The target is a CopG family transcriptional regulator from Lactobacillales.

Target sequence: MVEKFNRISLTMPNYLLEKLDDYSDWEGQSRSSIISLAVENFLNEKKFADIDNKSIHKITLRDKNSMGSGSIKEFEVGEIVRSNTGREFGVVESIYYDKETKNFEIDLTYPDNQRSTESKFGPITKFVMSSVDYGIAEYK

Starting minibinder sequence: PSLAIRRLAAELARQLPDAEVEPGDDTLVGRYRGLEFEVEAEQTDEGVRYTTYVNLDDLDNEEIADALEDVIRVVNDVYNQ

Modelled complex:
Amino acid sequence: MVEKFNRISLTMPNYLLEKLDDYSDWEGQSRSSIISLAVENFLNEKKFADIDNKSIHKITLRDKNSMGSGSIKEFEVGEIVRSNTGREFGVVESIYYDKETKNFEIDLTYPDNQRSTESKFGPITKFVMSSVDYGIAEYK
Amino acid sequence: PSLAIRRLAAELARQLPDAEVEPGDDTLVGRYRGLEFEVEAEQTDEGVRYTTYVNLDDLDNEEIADALEDVIRVVNDVYNQ
Repeated sequence: MVEKFNRISLTMPNYLLEKLDDYSDWEGQSRSSIISLAVENFLNEKKFADIDNKSIHKITLRDKNSMGSGSIKEFEVGEIVRSNTGREFGVVESIYYDKETKNFEIDLTYPDNQRSTESKFGPITKFVMSSVDYGIAEYK
Repeated sequence: PSLAIRRLAAELARQLPDAEVEPGDDTLVGRYRGLEFEVEAEQTDEGVRYTTYVNLDDLDNEEIADALEDVIRVVNDVYNQ
């Protein structure tokens, strides 16, 4: 995706350009980087606008501040989630988008079924990520 | 704090003495080796369900991922008691 850049021209109100430049100076990010992230976040929010608090089967998330693809997270219901060191955090039970908080919530069950045949009530580890603050990779 | 949260706080203190915990009524907020987490204890028909909340961004840090594994283990130990 980001291996090639295209040049475009656009116009915007002066007050917005001033805010963009202030933020650019504060964060040390270029105008184009900020605009690209803002467009990506807008398109992702539109893509998720039709999700009515229902389970998602698979999602790919991306940390907007990542220096590369190392922060890309992919979650699929029924698959094991592992740490970067290979240790298991659990199995994805559900993926949920909360429109009110604009958070993704990924519920993991602890992968220990030796304790009970009724392990469906065992502990949950819930990963939370704001879709606003960190950007969302393509949902397709 | 509820009995479920008191049990969790006690086990965290026992297994992870470096953890800083703030028990509430049905929640516990903790910090351990850079990991910030919250555990909610919900009463259900089948007993107490513990849910551990963690910010996904933190998991790219290897030490925080290791700390999370320790916390998950403690929560599971409390559940299994």

Every structure and change in binding described here is a computed prediction, not a measurement.

The first design is Val75Phe, and the predicted verdict is a much weaker binder. In the binder's third helix, either side chain rests against target Pro123, but with phenylalanine, binder Thr51, Leu68 and Glu69 lose packing elsewhere. The larger ring probably nudges the helix out of place, and the starting design remains the current lead.

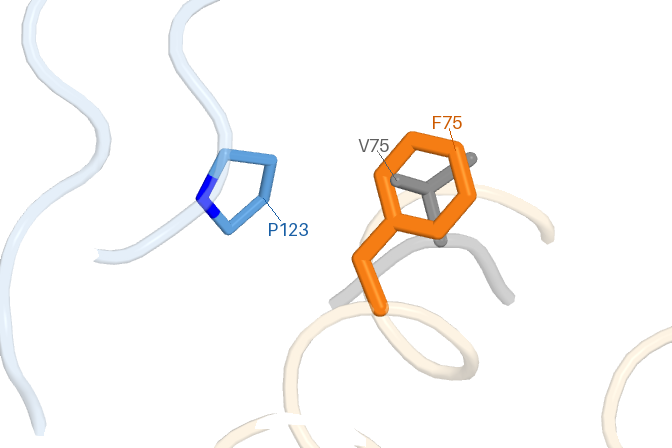
Val75Phe beside target Pro123, with the old side chain in gray, the new one in orange and the target in blue. Here and below, any dashes link polar atoms that lie close in one sampled model; the discussion ignores those that don't recur across predictions.

With Glu46Asp/Arg49Lys/Leu59Ile/Leu68Glu, the binder is predicted to hold the target far more loosely. Lysine loses arginine's hydrogen bond to the backbone of target Gly122 and its contact with Phe121. Leu68Glu puts a charge where leucine lay against target Phe89 and Phe127, a poor match for oily rings. Both look costly, though neither is tested alone.

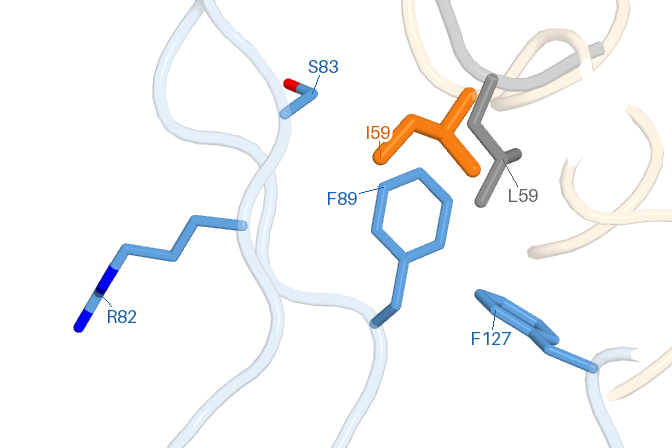
Leu59Ile with target Arg82, Ser83, Phe89 and Phe127.

For Glu46Leu/Val54Ile/Asp60Gly/Tyr79Leu, predicted affinity falls sharply. The substitutions remove the aspartate that paired with target Lys73 and the tyrosine that covered target Phe121, Gly122 and Pro123. This binder cannot be placed reliably on the target, so there are no new contacts to explain the drop.

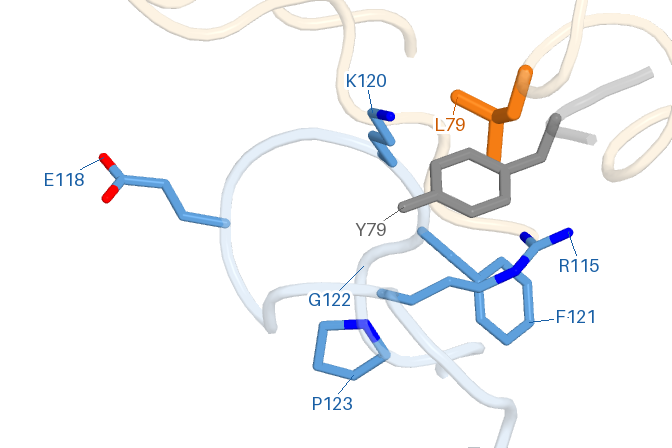
Tyr79Leu near target Phe121, Gly122 and Pro123.

When you put Asn76Tyr into the binder, expected affinity holds. The tyrosine keeps asparagine's contact with target Tyr110, adds a hydrogen bond to that residue's backbone and reaches target Pro123. The extra contacts bring no clear benefit, and the substitution is not kept.

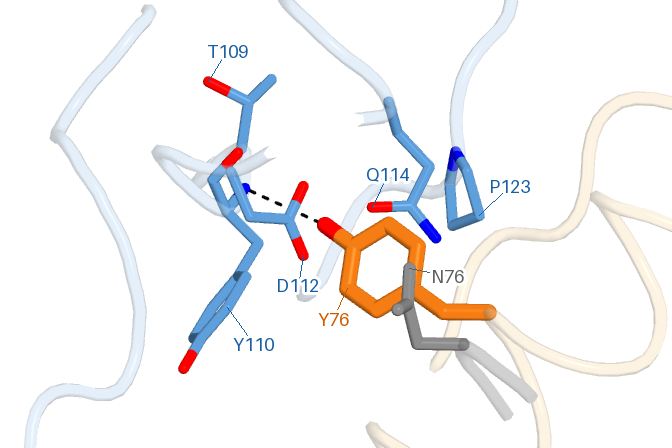
Asn76Tyr among target Tyr110, Gln114 and Pro123.

Asp60Gln is worth a look because it leaves predicted binding about where it was. A salt bridge from the binder's second helix to target Lys73 gives way to a glancing contact. That charge pair seems to contribute little, as is common where water competes for both partners.

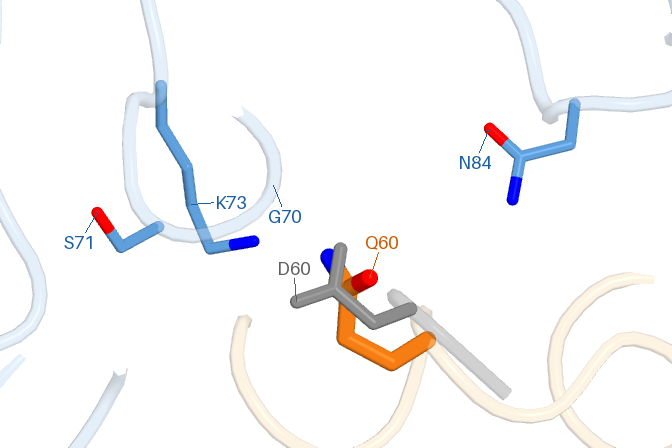
Asp60Gln with target Lys73 and Asn84.

Following Arg49Gln, the binder is expected to bind about as tightly as the current lead. On the binder's fourth strand, glutamine gives up contact with target Ile124 but still meets Phe121 and hydrogen-bonds to the Gly122 backbone. A neutral polar side chain appears sufficient in this design, though with no gain, arginine stays.

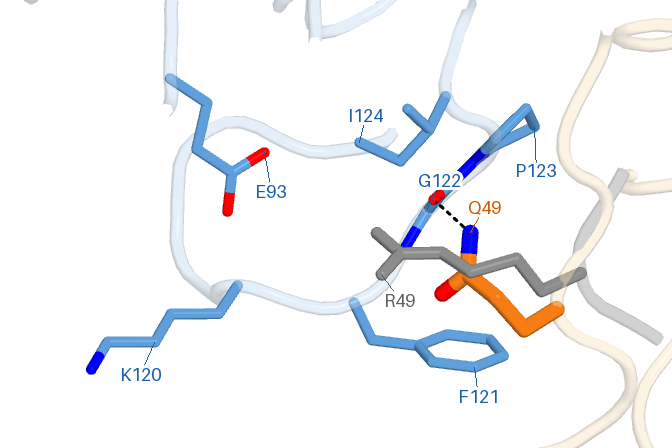
Arg49Gln alongside target Phe121, Gly122 and Ile124.

Next is Asp60Glu, and the computed verdict is an equivalent binder. The longer acid makes the same salt bridge with target Lys73. Together with the glutamine result, this suggests that neither exact length nor charge is critical here.

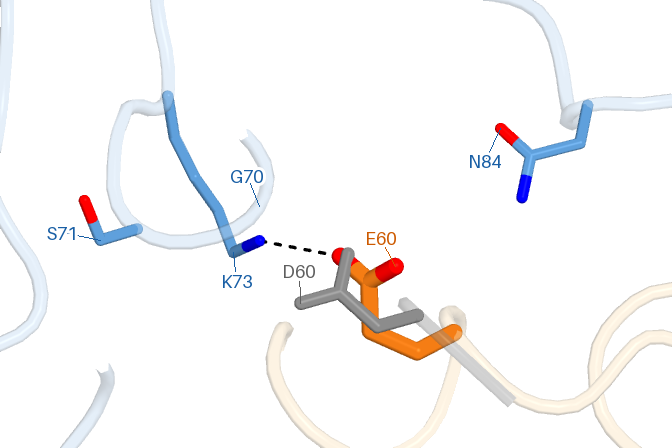
Asp60Glu with target Lys73 and Asn84.

As for Glu46Arg/Thr51Asp/Asn76Ile/Tyr79Arg, it is modelled to bind much more loosely. Binder Arg46 brings a positive charge close to target Lys120. The other three substitutions lose contact with target Ile124, Tyr110 and Phe121, respectively. Repulsion and thinner hydrophobic coverage may both contribute.

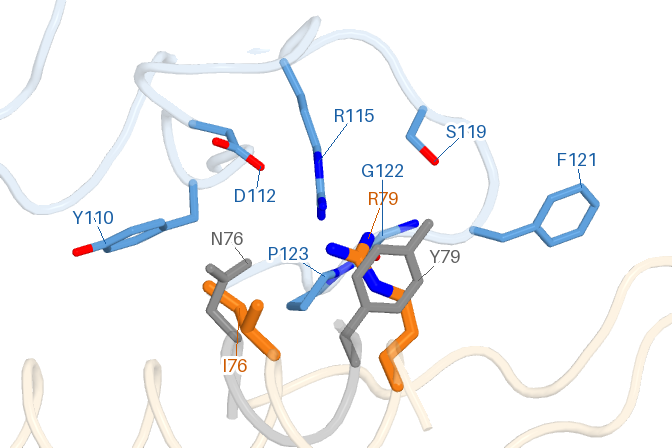
Tyr79Arg and Asn76Ile near target Tyr110, Phe121, Gly122 and Pro123.

For Tyr53Val, predicted affinity rises above that of the current lead. Both residues lie against target Lys126, so the contacts don't explain the gain. Valine favors beta structure, however, and may steady the binder's fourth strand, which pairs backbone to backbone with target Ile124, Lys126 and Val128. This design becomes the current lead.

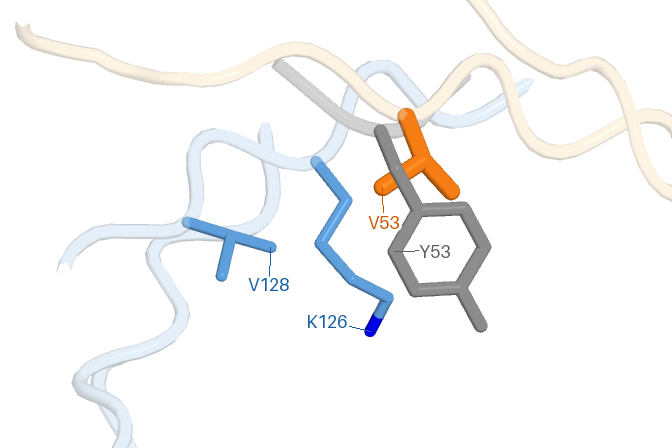
Tyr53Val beside target Lys126 and Val128.

When you add Val48Pro/Asn55Glu/Ile72Arg/Arg73Lys, computed affinity rises. In the binder's third helix, Ile72 made only packing contacts with target Phe89, Tyr110 and Thr125. Arginine still leans on Tyr110, bonds to it through its own backbone, and also hydrogen-bonds to Thr125 and the Phe89 backbone.

Arg73Lys relieves a close approach between like charges at target Arg87, which gains a salt bridge with binder Glu62. On the binder's fourth strand, Glu55 settles against target Val128, while Pro48 makes no lasting contact. This design alone cannot divide the credit, and all four substitutions join Tyr53Val in the current lead.

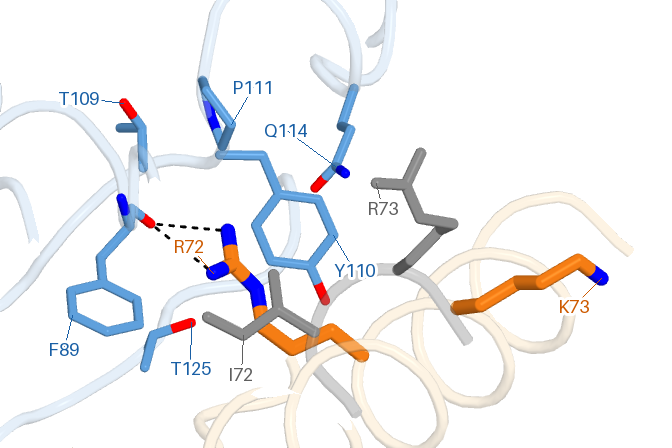
Ile72Arg and Arg73Lys with target Phe89, Tyr110 and Thr125.

Leu59Asn deserves a look because it weakens predicted binding. Leucine in the binder's second helix nestles against target Phe89 and Phe127, whereas asparagine only grazes Phe89. Binder Asp57 also loses its hold on target Tyr134. A polar amide is probably a poor partner for this aromatic patch.

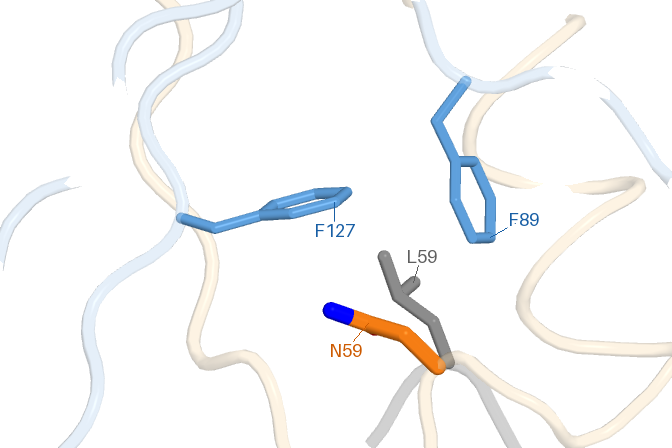
Leu59Asn beside target Phe89 and Phe127.

Following Val54Phe/Glu55Tyr/Asp57Val/Arg72Ser, the binder is predicted to bind far less tightly. Valine cannot replace aspartate's hydrogen bond to target Tyr134, and the short serine loses arginine's bonds to target Phe89 and Thr125. Binder Phe54 preserves the strand pairing, so the lost polar links are plausible causes, although its bulk could matter too.

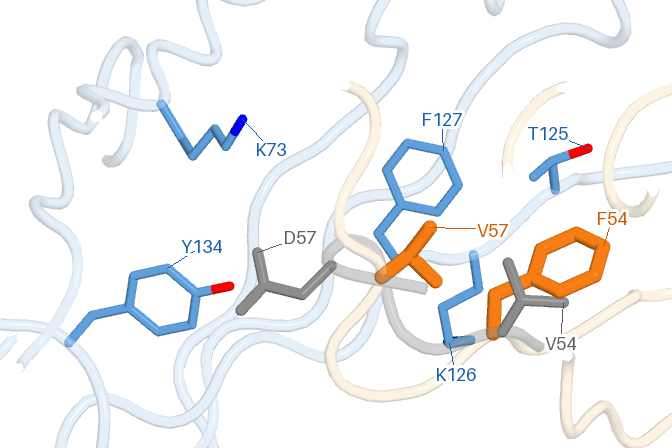
Val54Phe and Asp57Val with target Thr125, Lys126, Phe127 and Tyr134.

On Arg72Met, the predicted verdict is an impaired binder. Methionine fits against target Phe89 and Tyr110 but makes none of arginine's hydrogen bonds. Because this substitution comes alone, it supports the idea that the site rewards polar bonding as well as a long side chain.

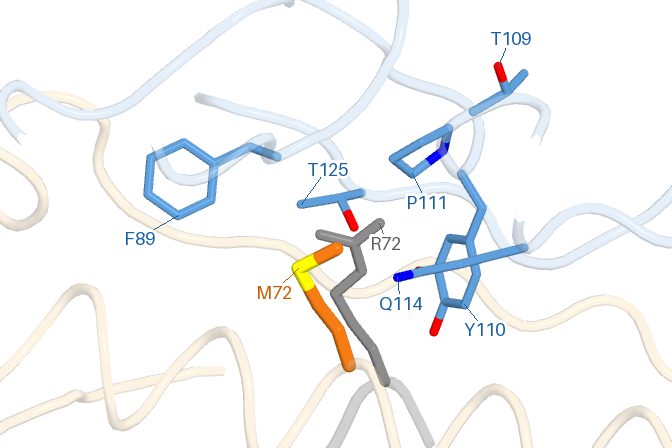
Arg72Met among target Phe89, Tyr110 and Thr125.

With Glu40Val/Glu46Tyr/Val53Gln/Leu59Asn, the modelled grip on the target loosens. Binder position 40 has no stable contact either way, Tyr46 loses glutamate's hydrogen bond to target Ser119, and binder Gln53 adds contact with target Val128. Leu59Asn again gives up target Phe127, and its earlier showing makes it a likely contributor.

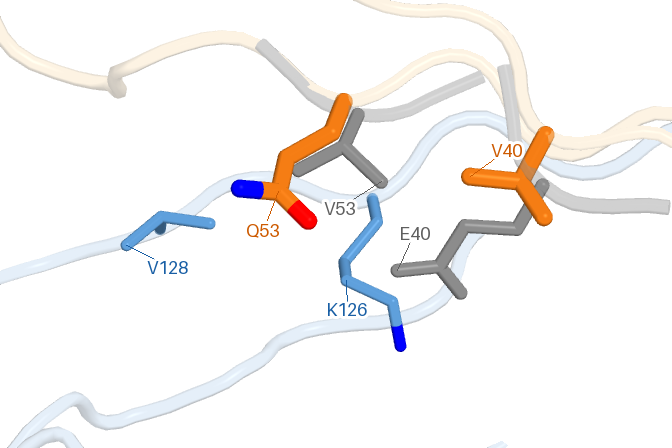
Val53Gln and Glu40Val, shown with target Lys126 and Val128.

For Arg49Met, expected affinity falls. In the current lead, this arginine forms a salt bridge with target Glu93, hydrogen-bonds to the Lys120 and Gly122 backbones, and lies across Phe121 and Ile124. Methionine merely brushes the target loop. Glutamine was tolerated in the starting design, so hydrogen bonding may matter more than charge, though the two backgrounds differ.

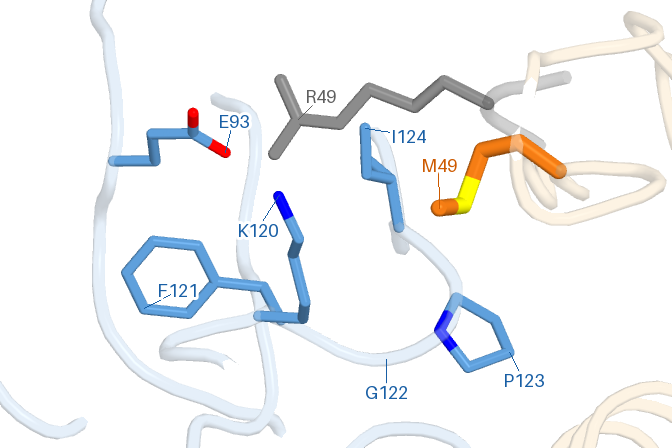
Arg49Met with target Glu93 and the stretch from Lys120 to Ile124.

When you put Val53Lys/Leu56Ile/Asp57Tyr/Tyr79Asn into the binder, predicted affinity drops. Isoleucine retains leucine's hydrophobic partners, and lysine adds contact with target Val128. However, Asp57Tyr loses the bond to target Tyr134, and Tyr79Asn covers less of the target loop despite a new hydrogen bond to the Phe121 backbone. Those losses may outweigh the additions.

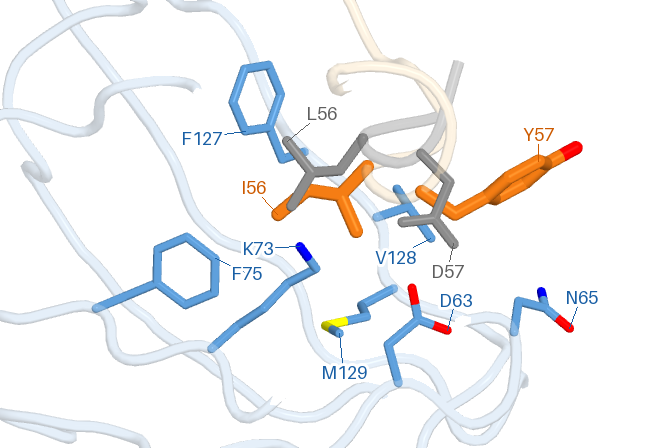
Leu56Ile and Asp57Tyr with target Asp63, Asn65, Phe75, Phe127 and Met129.

Asn76Met is worth a look because it hardly moves computed binding. Like tyrosine before it, methionine keeps contact with target Tyr110 and extends to Pro123. This helix position seems to accept larger side chains without rewarding them.

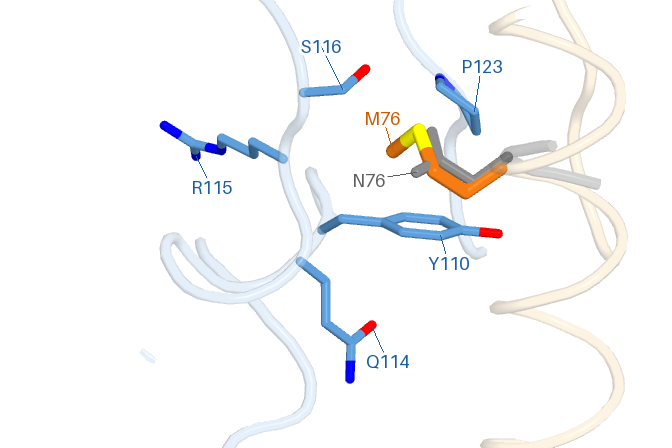
Asn76Met near target Tyr110, Gln114 and Pro123.

Following Glu46Tyr/Leu59His/Val75Ile/Asn76Gln, the binder is expected to bind much less tightly. No dependable bound arrangement emerges, so contacts cannot settle why. Earlier designs cast suspicion on a more polar residue at binder position 59 and extra bulk at 75.

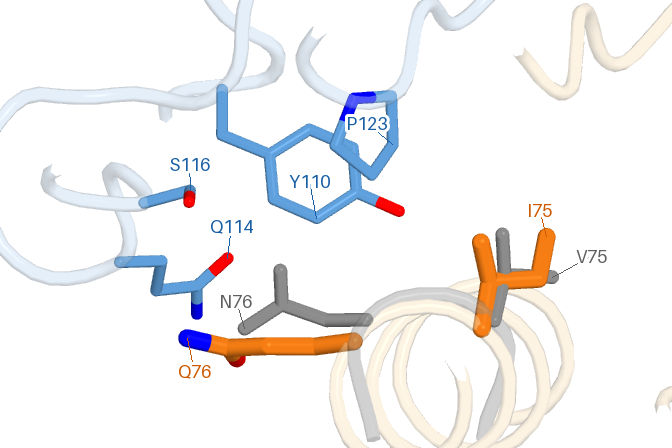
Asn76Gln and Val75Ile, laid onto the earlier design's pose, with target Tyr110, Gln114, Ser116 and Pro123.

On Asn80Ser, the predicted verdict is an equivalent binder. Near the end of the third helix, serine turns a faint contact with target Ser116 into a hydrogen bond, and binder Asn76 gains one to the backbone of target Gln114. These bonds may do little more than replace bonds to water, and the substitution is not kept.

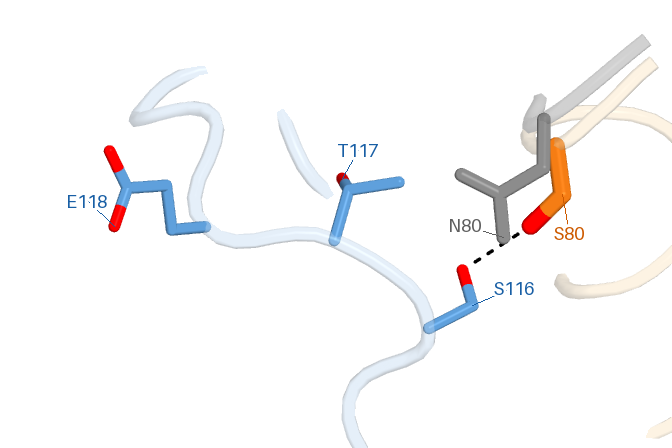
Asn80Ser beside target Ser116, Thr117 and Glu118.

The best design overall carries Val48Pro/Tyr53Val/Asn55Glu/Ile72Arg/Arg73Lys. It is predicted to bind far better than the starting design, with a confidently modelled interface.

Final sequence: PSLAIRRLAAELARQLPDAEVEPGDDTLVGRYRGLEFEVEAEQTDEGPRYTTVVELDDLDNEEIADALEDVRKVVNDVYNQ

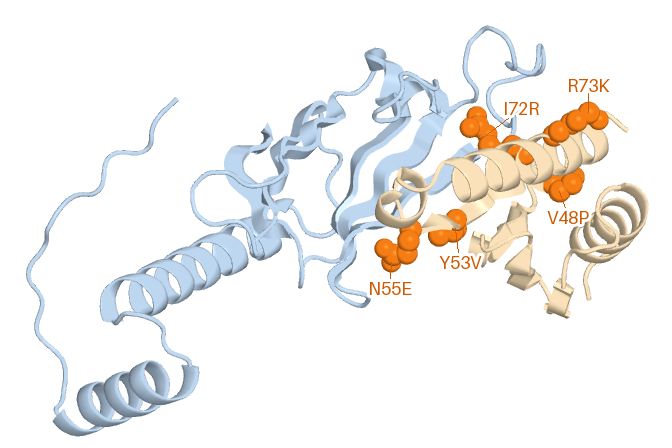
The final complex, with the target in pale blue, the binder in pale orange and the side chains that differ from the start as orange spheres.

For this target, the predictions favor a binder whose strand pairs with target Ile124, Lys126 and Val128, here through the backbones of binder Tyr50, Thr52 and Val54, with valine preferred over tyrosine at 53. Hydrophobic side chains flank that pairing. Binder Leu56 and Leu59 cover the patch formed by target Phe75, Phe89, Phe127 and Met129, while the binder's compact Val75 and aromatic Tyr79 meet the target loop around Pro123.

They also favor long hydrogen-bond donors at binder positions 49 and 72, where arginine beats methionine. Acids appear useful at binder 57, facing target Tyr134, and at binder 62, 66 and 69, around target Arg87, though none is tested alone. Binder positions 60, 76 and 80 tolerate the single substitutions tried without benefit. The things to avoid are a bulky ring at binder 75, a polar residue at 59 and, more tentatively, a charge at 68, loss of the ring at 79, or positive charges close to target Arg87 and Lys120.